Side-chain substitutions in a minibinder directed at a Chloroflexota PIN domain

A glutamine near the end of a helix marked the binding site on the target, a PIN domain-containing protein from Chloroflexota. Arginines and aspartates lay around it, with a partly hydrophobic patch of strand nearby. All structures and effects described here came from computation, and none from experiment.

Target sequence: MLRAFFDSSVLFSAAYSKTGHAHDLVRISAQGDLIIVVSNFVVGEARHNLSDLKVQKLTDLDQILSKASIEIVHVAKEEIIDAAHLIVLKDAPILAAAKAAKVDMLVSLDKKHILGRPELADYIGAAILSPKEAIEHIRGYDKL

Starting 77-residue minibinder: MARFKTDLERFREMLKRGEPLEDVVEAIFALIELRLEHMADEVERAGSPEEARKIVEWYARKIRQSLKDLAAILAEQ

Folding the sequences together gives this model.
């Protein structure tokens, strides 16, 4: 079964909207066809951002975390420091967690710092994809 | 991760724990129904007939696997 690391923006988007591709990944996971990998850092950021914008969506986040196939990864400080050589410090925990978890893909909506940088994909040993690209990747994998 | 089992492995474990065959069959049907609900949601939001076809083809493969799982469970009885 494929394993996808969600950055904070993707987890936020999945909780905020039931009609987006990020939430479609949650549906795929809840039916047993994808493992969603997160860290406590990612969950905390998504929870904080939902609290600031629309507190009612915290219930939706909790439902995602209980219903989807969730794996939590822990990352050491040294691994975060290593990742910070390649990416801005605020995003280093995400890159380090995806590498440490040995995921098949990192899913992100960050076009500025994460998407479109092949050196980051090389560093983590996995594809870096938008939610839509991740769905296409999962469906292409299943054809094989 | 060793802690994530296939659907078929989970159904076999239900039988090993003494759950009735009828309950295992109903679990397989529930999983098929969940996938049909998710397929309908995605098709409704598809941006083109080509995208809708890809969604349906993928769910058809998942449902076919659930039917193979049912056949395997019944053959083991």
């Amino acid at each position: 079964m494929l394993r996808a690391f969600f950055d904070s923006s993707v987890l936020f988007s999945a909780a905020y909207s039931k009609t987006g591709h990020a939430h479609d990944l949650v549906r795929i996971s809840a039916q047993g066809d994808l493992i969603i990998v997160v860290s406590n850092f990612v969950v905390g950021e998504a929870r904080h951002n939902l609290s600031d914008l629309k507190v009612q969506k915290l219930t939706d986040l909790d439902q995602i975390l209980s219903k989807a196939s969730i794996e939590i990864v822990h990352v050491a400080k040294e691994e975060i420091i290593d990742a910070a050589h390649l990416i801005v410090l605020k995003d280093a925990p995400i890159l380090a967690a995806a590498k440490a978890a040995k995921v098949d893909m990192l899913v992100s909506l960050d076009k500025k710092h994460i998407l479109g940088r092949p050196e980051l994909a090389d560093y983590i040993g996995a594809a870096i994809l938008s939610p839509k690209e991740a769905i296409e990747h999962i469906r292409g994998y299943d054809k094989l | 991760m060793a802690r994530f089992k296939t659907d078929l492995e989970r159904f076999r474990e239900m039988l090993k724990r003494g759950e009735p065959l009828e309950d295992v069959v109903e679990a397989i049907f529930a999983l098929i129904e969940l996938r049909l609900e998710h397929m309908a949601d995605e098709v409704e939001r598809a941006g083109s007939p080509e995208e809708a076809r890809k969604i349906v083809e993928w769910y058809a493969r998942k449902i076919r696997q659930s039917l193979k799982d049912l056949a395997a469970i019944l053959a083991e009885q």

In the starting model, the binder's second helix set R35 against target Q31 and D33, H38 against target R27 and Q31, and D41, E42 and R45 against the charged cluster of target D24, R27 and R139. The third helix contributed W58, Y59 and K62, and binder F4 rested on target I35. Each candidate was compared with the parent sequence, meaning the best design up to that point. Substitutions always refer to the binder.

In simulations, the M1->E/F4->M/K62->E variant bound far less favorably than the parent sequence, and no reliable complex emerged. Binder M1 had made no steady contact, F4 had packed on target I35, and K62 had formed salt bridges with target D33 and D142. A glutamate facing those aspartates would turn attraction into repulsion, a plausible cause, although it was not tested alone.

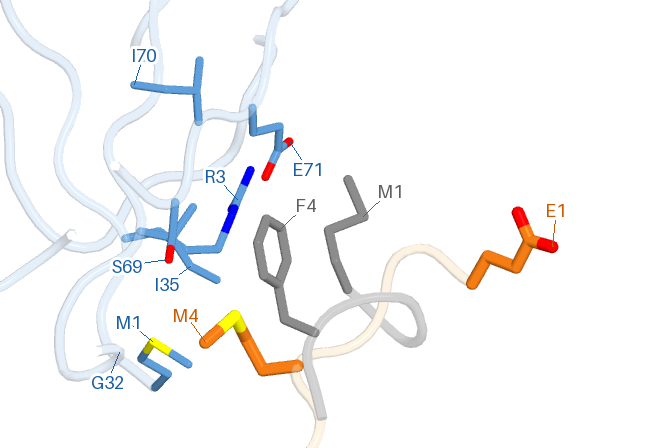
F4->M and M1->E laid onto the parent pose near target I35, S69, I70 and E71, with old side chains gray, new ones orange and target residues blue. Each close-up shows one of several predicted models, with close polar atoms joined by dashes; the discussion ignores those that don't recur across predictions.

Predicted binding under D7->N/R61->L was improved. D7, in the first helix, had lacked a steady partner, whereas N7 hydrogen-bonded to the backbone of target Q31. An amide can donate a hydrogen bond to a backbone carbonyl, which a carboxylate cannot, and this may explain the gain. R61 had only grazed target R139, D142 and K143, and L61 made no steady contact. Elsewhere, binder F4 gained packing on target I70 and binder L34 lost its packing on target Q31. Both substitutions entered the parent sequence.

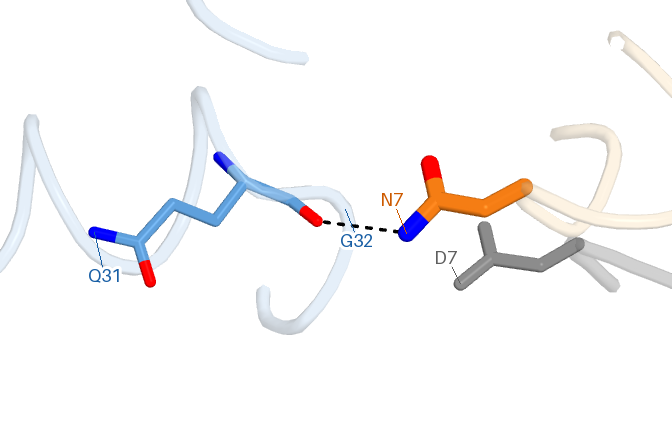
D7->N beside target Q31 and G32.

Following F4->H/K16->E, the modelled complex showed essentially unchanged binding. F4, in the N-terminal loop, had covered target I35, S69, I70 and E71, while H4 kept only I35. Position 16 had no steady contact in either form. The wider footprint of the phenyl ring thus seemed dispensable, but the parent sequence was retained.

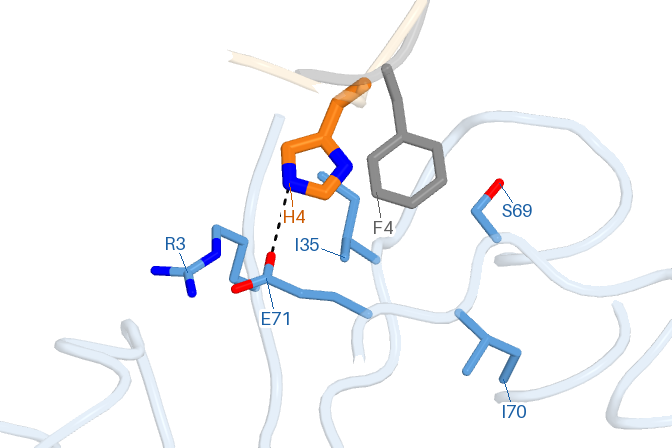
F4->H near target I35, S69, I70 and E71.

The F4->L/R45->V/I55->T variant was computed to bind far less favorably, with no dependable pose. R45 had hydrogen-bonded to the backbone of target T19 and paired with target D24, neither of which a valine side chain can do. I55 had bonded to target Y141 through its backbone, which threonine shares. As position 4 had just tolerated a change, the loss of R45 was the likeliest suspect.

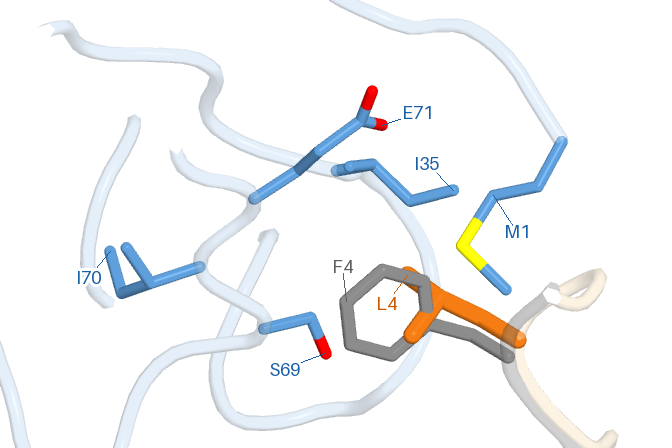
F4->L laid onto the parent pose near target I35, S69, I70 and E71.

Modelled binding under F4->R/W58->Q was severely impaired, and the binder could not be placed with confidence. F4 had lain on the strand patch around target I35, and W58, in the third helix, had packed on target R139. An indole offers an arginine a broad, flat surface that glutamine lacks, but this pair alone could not show which loss mattered.

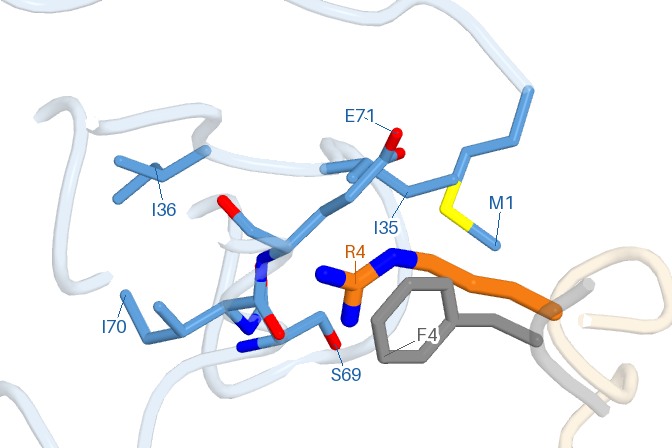
F4->R laid onto the parent pose near target I35, S69, I70 and E71.

Following L34->H/E42->D/Y59->L, the complex showed much weaker predicted binding and no settled arrangement. L34 had just brushed target Q31, and Y59 had hydrogen-bonded to target R139. E42 had formed a salt bridge with target R139 while lying close to the like charge of target D24. A shorter aspartate might keep that repulsion yet fall short of the arginine, though the other substitutions could also have been responsible.

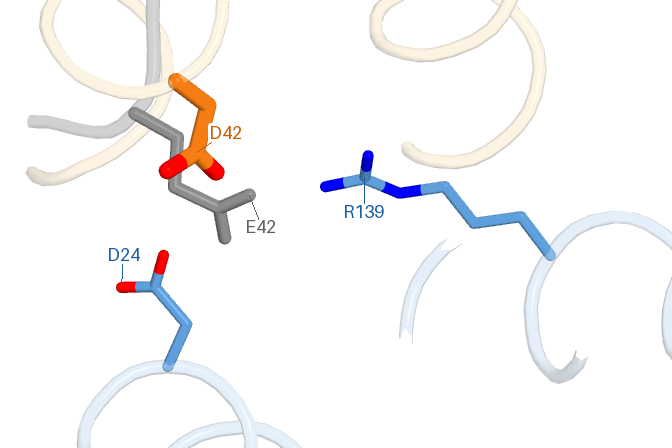
E42->D with target D24 and R139.

In simulations, the D41->L/W58->I variant bound far less favorably and gave no trustworthy pose. Leucine removed the charge that had paired D41 with target R27, and isoleucine removed the ring that had lain on target R139. Hydrophobic character alone apparently did not suit these arginine-facing positions, at least in combination.

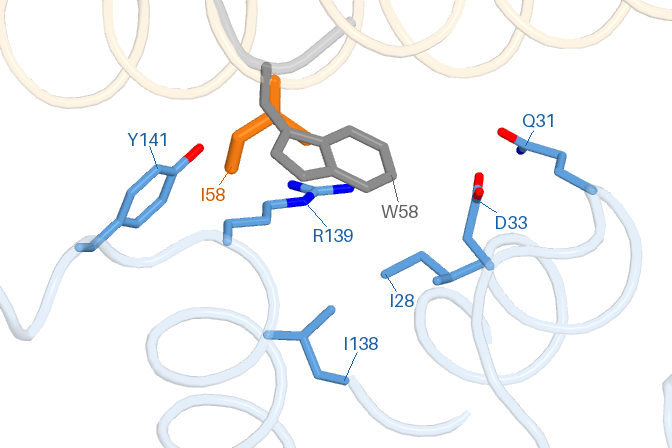
W58->I laid onto the parent pose among target I28, Q31, D33 and R139.

Computed binding under F4->R/R35->Q/W58->I was sharply impaired, again without a reliable complex. Besides giving up the aromatic rings at positions 4 and 58, this candidate lost R35, which had packed on target Q31, hydrogen-bonded to its backbone and formed a salt bridge with target D33. Glutamine can donate hydrogen bonds but offers the aspartate no positive charge.

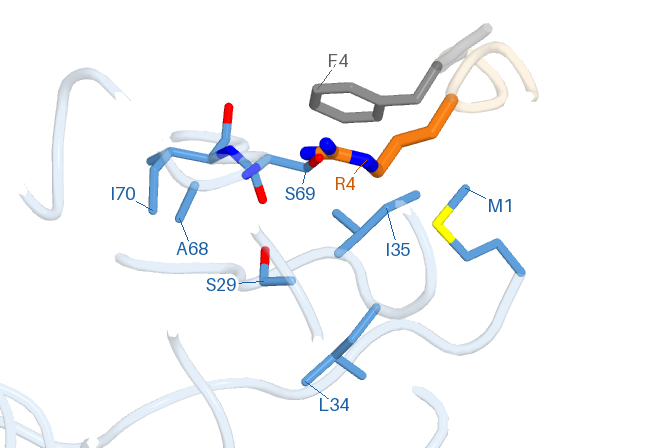
F4->R laid onto the parent pose near target I35, S69 and I70.

Following R10->H/D41->V, the modelled complex showed impaired binding. R10 had been in marginal contact with target S69, and H10 had no steady partner. V41 only skimmed target R27, where D41 had made a salt bridge. That lost ion pair was the more evident explanation, although the binder could still be docked without it.

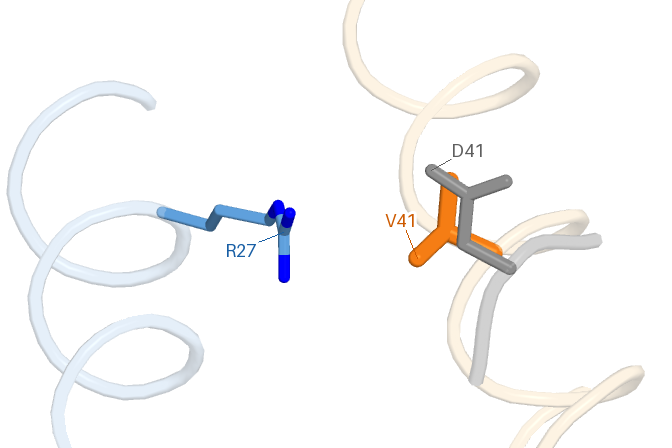
D41->V opposite target R27.

The R35->Q/E42->I variant was predicted to bind far less favorably, and its position on the target was uncertain. The second helix lost both the R35 salt bridge to target D33 and the E42 salt bridge to target R139. Any relief from removing a negative charge beside target D24 appeared insufficient to compensate.

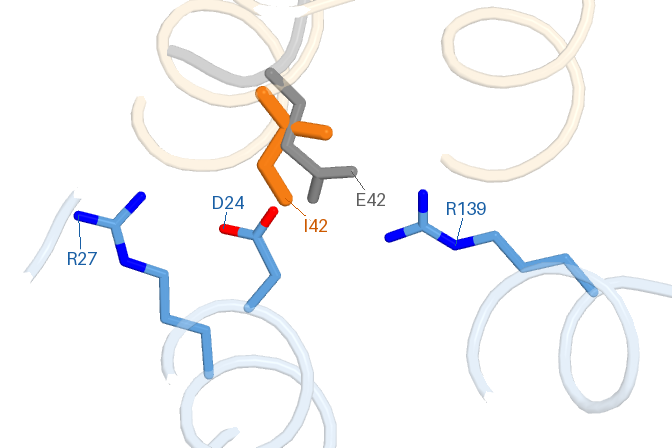
E42->I laid onto the parent pose near target D24, R27 and R139.

Predicted binding under F4->R/E44->R was preserved. R4 still packed on target I35 and S69, presumably through its aliphatic stem, but gave up the contacts of F4 with target I70 and E71. Position 44 had no steady contact before or after. Since arginine was tolerated at position 4 here, the earlier failures containing it more probably arose from the accompanying changes, both of which had included W58. The parent sequence stayed in place.

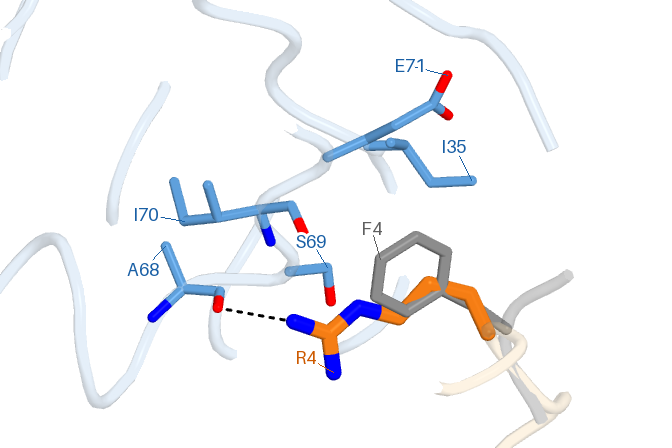
F4->R beside target I35, S69, I70 and E71.

Following R35->T/H38->I, computed binding fell steeply and no credible pose remained. Both original side chains had hydrogen-bonded to target Q31, with R35 also reaching target D33 and H38 packing on target R27. Threonine was probably too short to take over from arginine, and the isoleucine side chain cannot form hydrogen bonds.

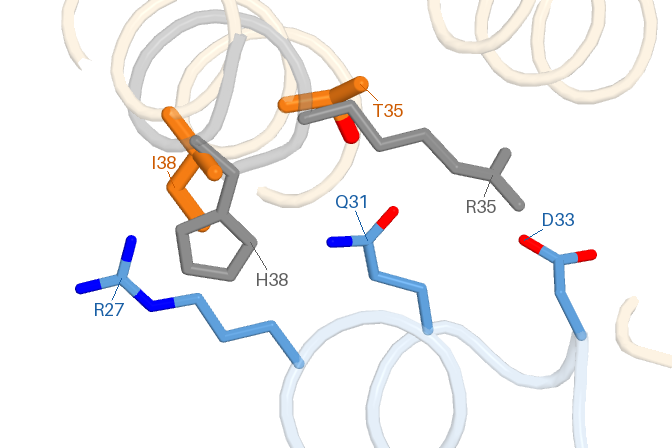
R35->T and H38->I laid onto the parent pose near target R27, Q31 and D33.

In simulations, the R35->K/E42->I variant bound far less favorably and found no consistent placement. Lysine kept the charge facing target D33, yet the result matched that of glutamine alongside the same isoleucine. Either the E42 pairing with target R139 was needed, or lysine could not reproduce the hold of the guanidinium group around target Q31, or both.

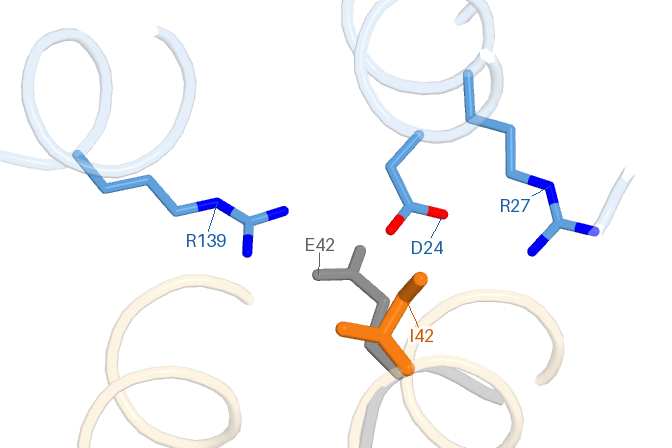
E42->I laid onto the parent pose beside target D24, R27 and R139.

Modelled binding under L31->Y/W58->Q was greatly impaired, leaving no dependable complex. Binder L31, in the second helix, had packed on target Q31, where a bulkier tyrosine may have been hard to accommodate. The loss of the W58 ring from target R139 could also have sufficed, as it had accompanied failure in other combinations.

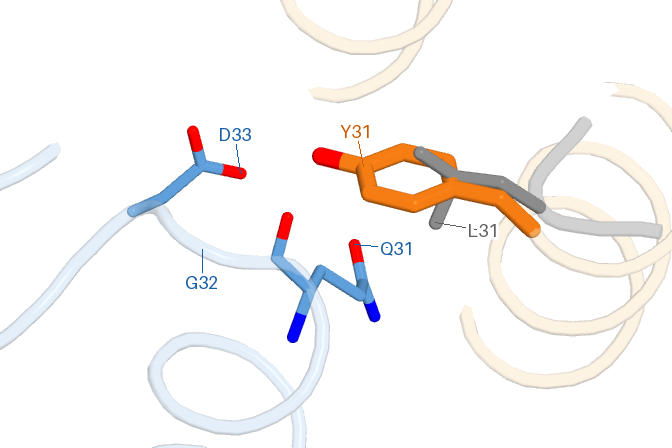
L31->Y laid onto the parent pose near target Q31, G32 and D33.

Following L31->D/R45->K, the complex showed impaired predicted binding. Binder D31 hardly reached target Q31, on which leucine had packed. K45 kept the hydrogen bond to the backbone of target T19 and the salt bridge with target D24, and it no longer sat close to the like charge of target R27, but it lost the packing on T19. With the polar contacts intact, reduced packing at one or both positions seemed the probable cost.

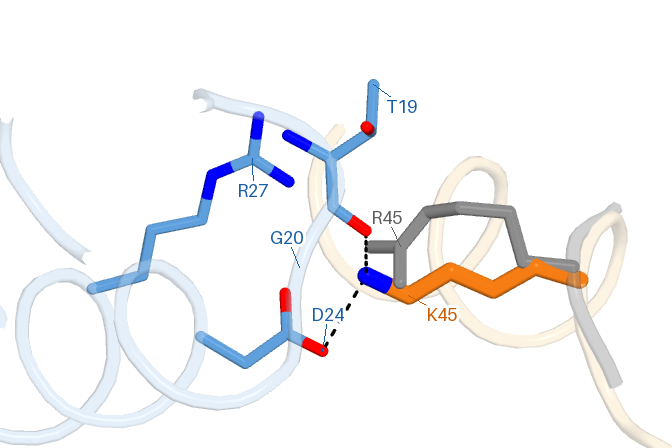
R45->K among target T19, D24 and R27.

The F4->I/K5->L variant was computed to bind more favorably than the parent sequence. I4 packed on target I35, S69 and E71, losing only the contact of F4 with target I70. L5 lightly touched target M1, whereas K5 had had no steady partner. A branched aliphatic group may have fitted the strand patch better, but the contacts did not clearly account for the gain. Both substitutions were carried forward.

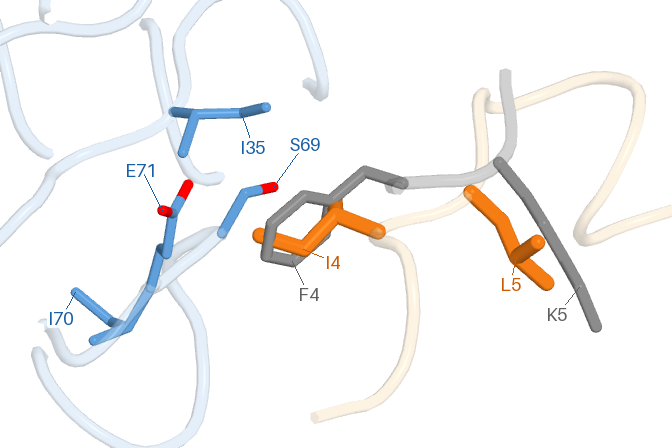
F4->I and K5->L near target I35, S69, I70 and E71.

Predicted binding under A2->S/I4->F/R10->Q was impaired. Positions 2 and 10 had no steady target contacts in either form. The restored F4 packed on target I35 and S69 and traded target E71 for I70. This was consistent with a preference for isoleucine over phenylalanine, although indirect effects of the other substitutions could not be excluded.

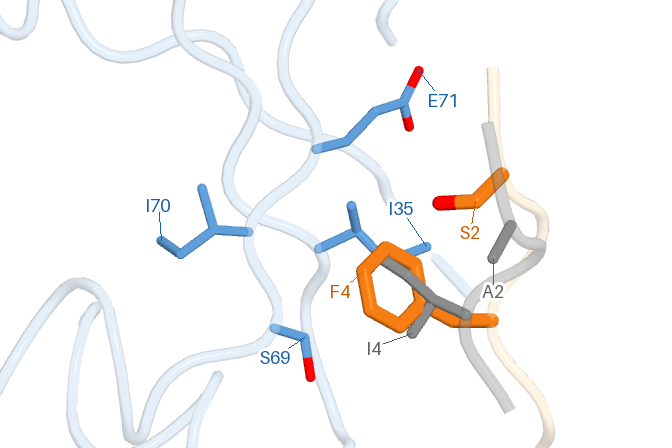
I4->F and A2->S near target I35, S69, I70 and E71.

Following N7->Y/D41->Y, the modelled complex showed far poorer binding and no reliable geometry. The substitutions removed the amide that had bonded to the backbone of target Q31 and the carboxylate that had paired with target R27. Because the binder had remained docked with aspartate at position 7 and, separately, with valine at 41, the bulk of the tyrosines may have added to the damage.

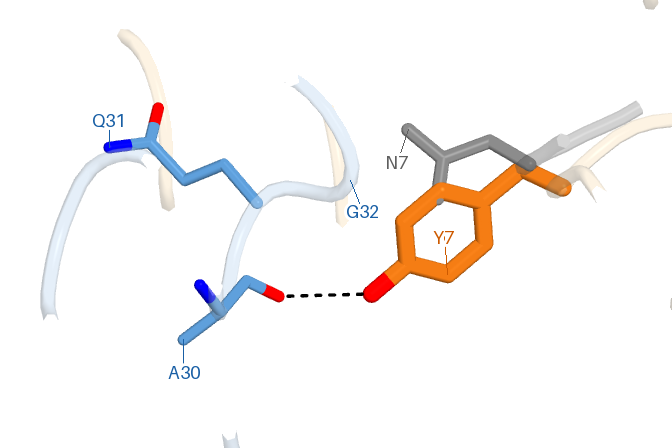
N7->Y laid onto the parent pose near target A30, Q31 and G32.

In simulations, the F29->L/E37->S/Y59->F variant bound far more favorably than the parent sequence. Position 29 had no steady target contact before or after. S37 grazed target R27, with which E37 had made no steady contact, and F59 lightly touched target Q31 and R139, as Y59 did in this parent. The clearest change lay at binder H38, which gained packing and a hydrogen bond with target D24. The substitutions may have let the second helix seat itself better, but their own contacts did not explain so large an effect, and none could be credited individually. All were retained.

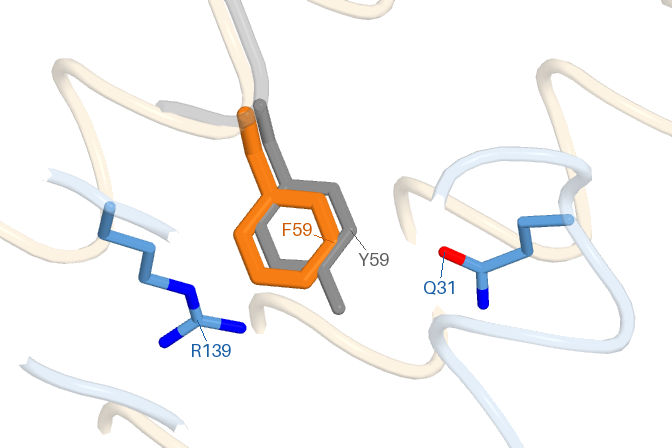
Y59->F beside target Q31 and R139.

This candidate was the best overall, with a confidently modelled interface and far better predicted binding than the starting design. It carried F4->I/K5->L/D7->N/F29->L/E37->S/Y59->F/R61->L.

Final sequence: MARILTNLERFREMLKRGEPLEDVVEAILALIELRLSHMADEVERAGSPEEARKIVEWFALKIRQSLKDLAAILAEQ

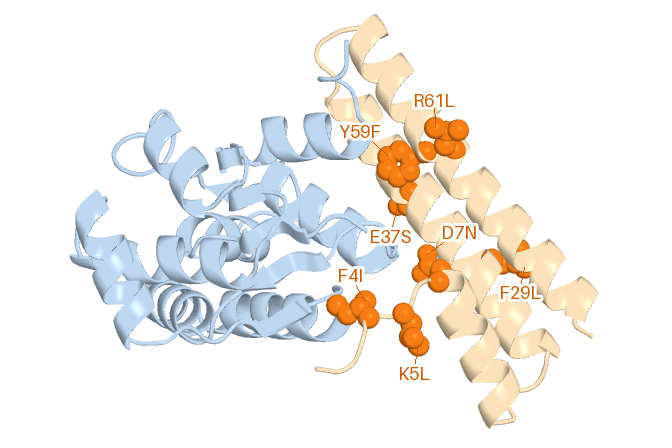
The final complex, with the target pale blue, the binder pale orange and side chains that differ from the start shown as orange spheres.

Taken together, the predictions favored a binder that surrounded target Q31 with hydrogen-bond donors and packing groups: asparagine at 7, leucine at 31, arginine at 35 and histidine at 38, the last also reaching target D24. They favored complementary charges across the site, with binder R35 and K62 facing target D33, D41 facing target R27, E42 facing target R139, and R45 facing target D24 and T19. Tryptophan at 58 covered target I28, D33 and R139, while the backbone of binder K54 and I55 bonded to target Y141. Position 4, on target I35, tolerated varied side chains and appeared best served by isoleucine, and position 59 did not need a hydroxyl.

The predictions disfavored candidates that neutralized or reversed those charges, replaced W58 with a smaller residue, or placed tyrosine at 7, 31 or 41. Because every candidate combined substitutions, these preferences remained inferences. The predicted gains all came from changes around the central charged and aromatic residues that left those residues intact.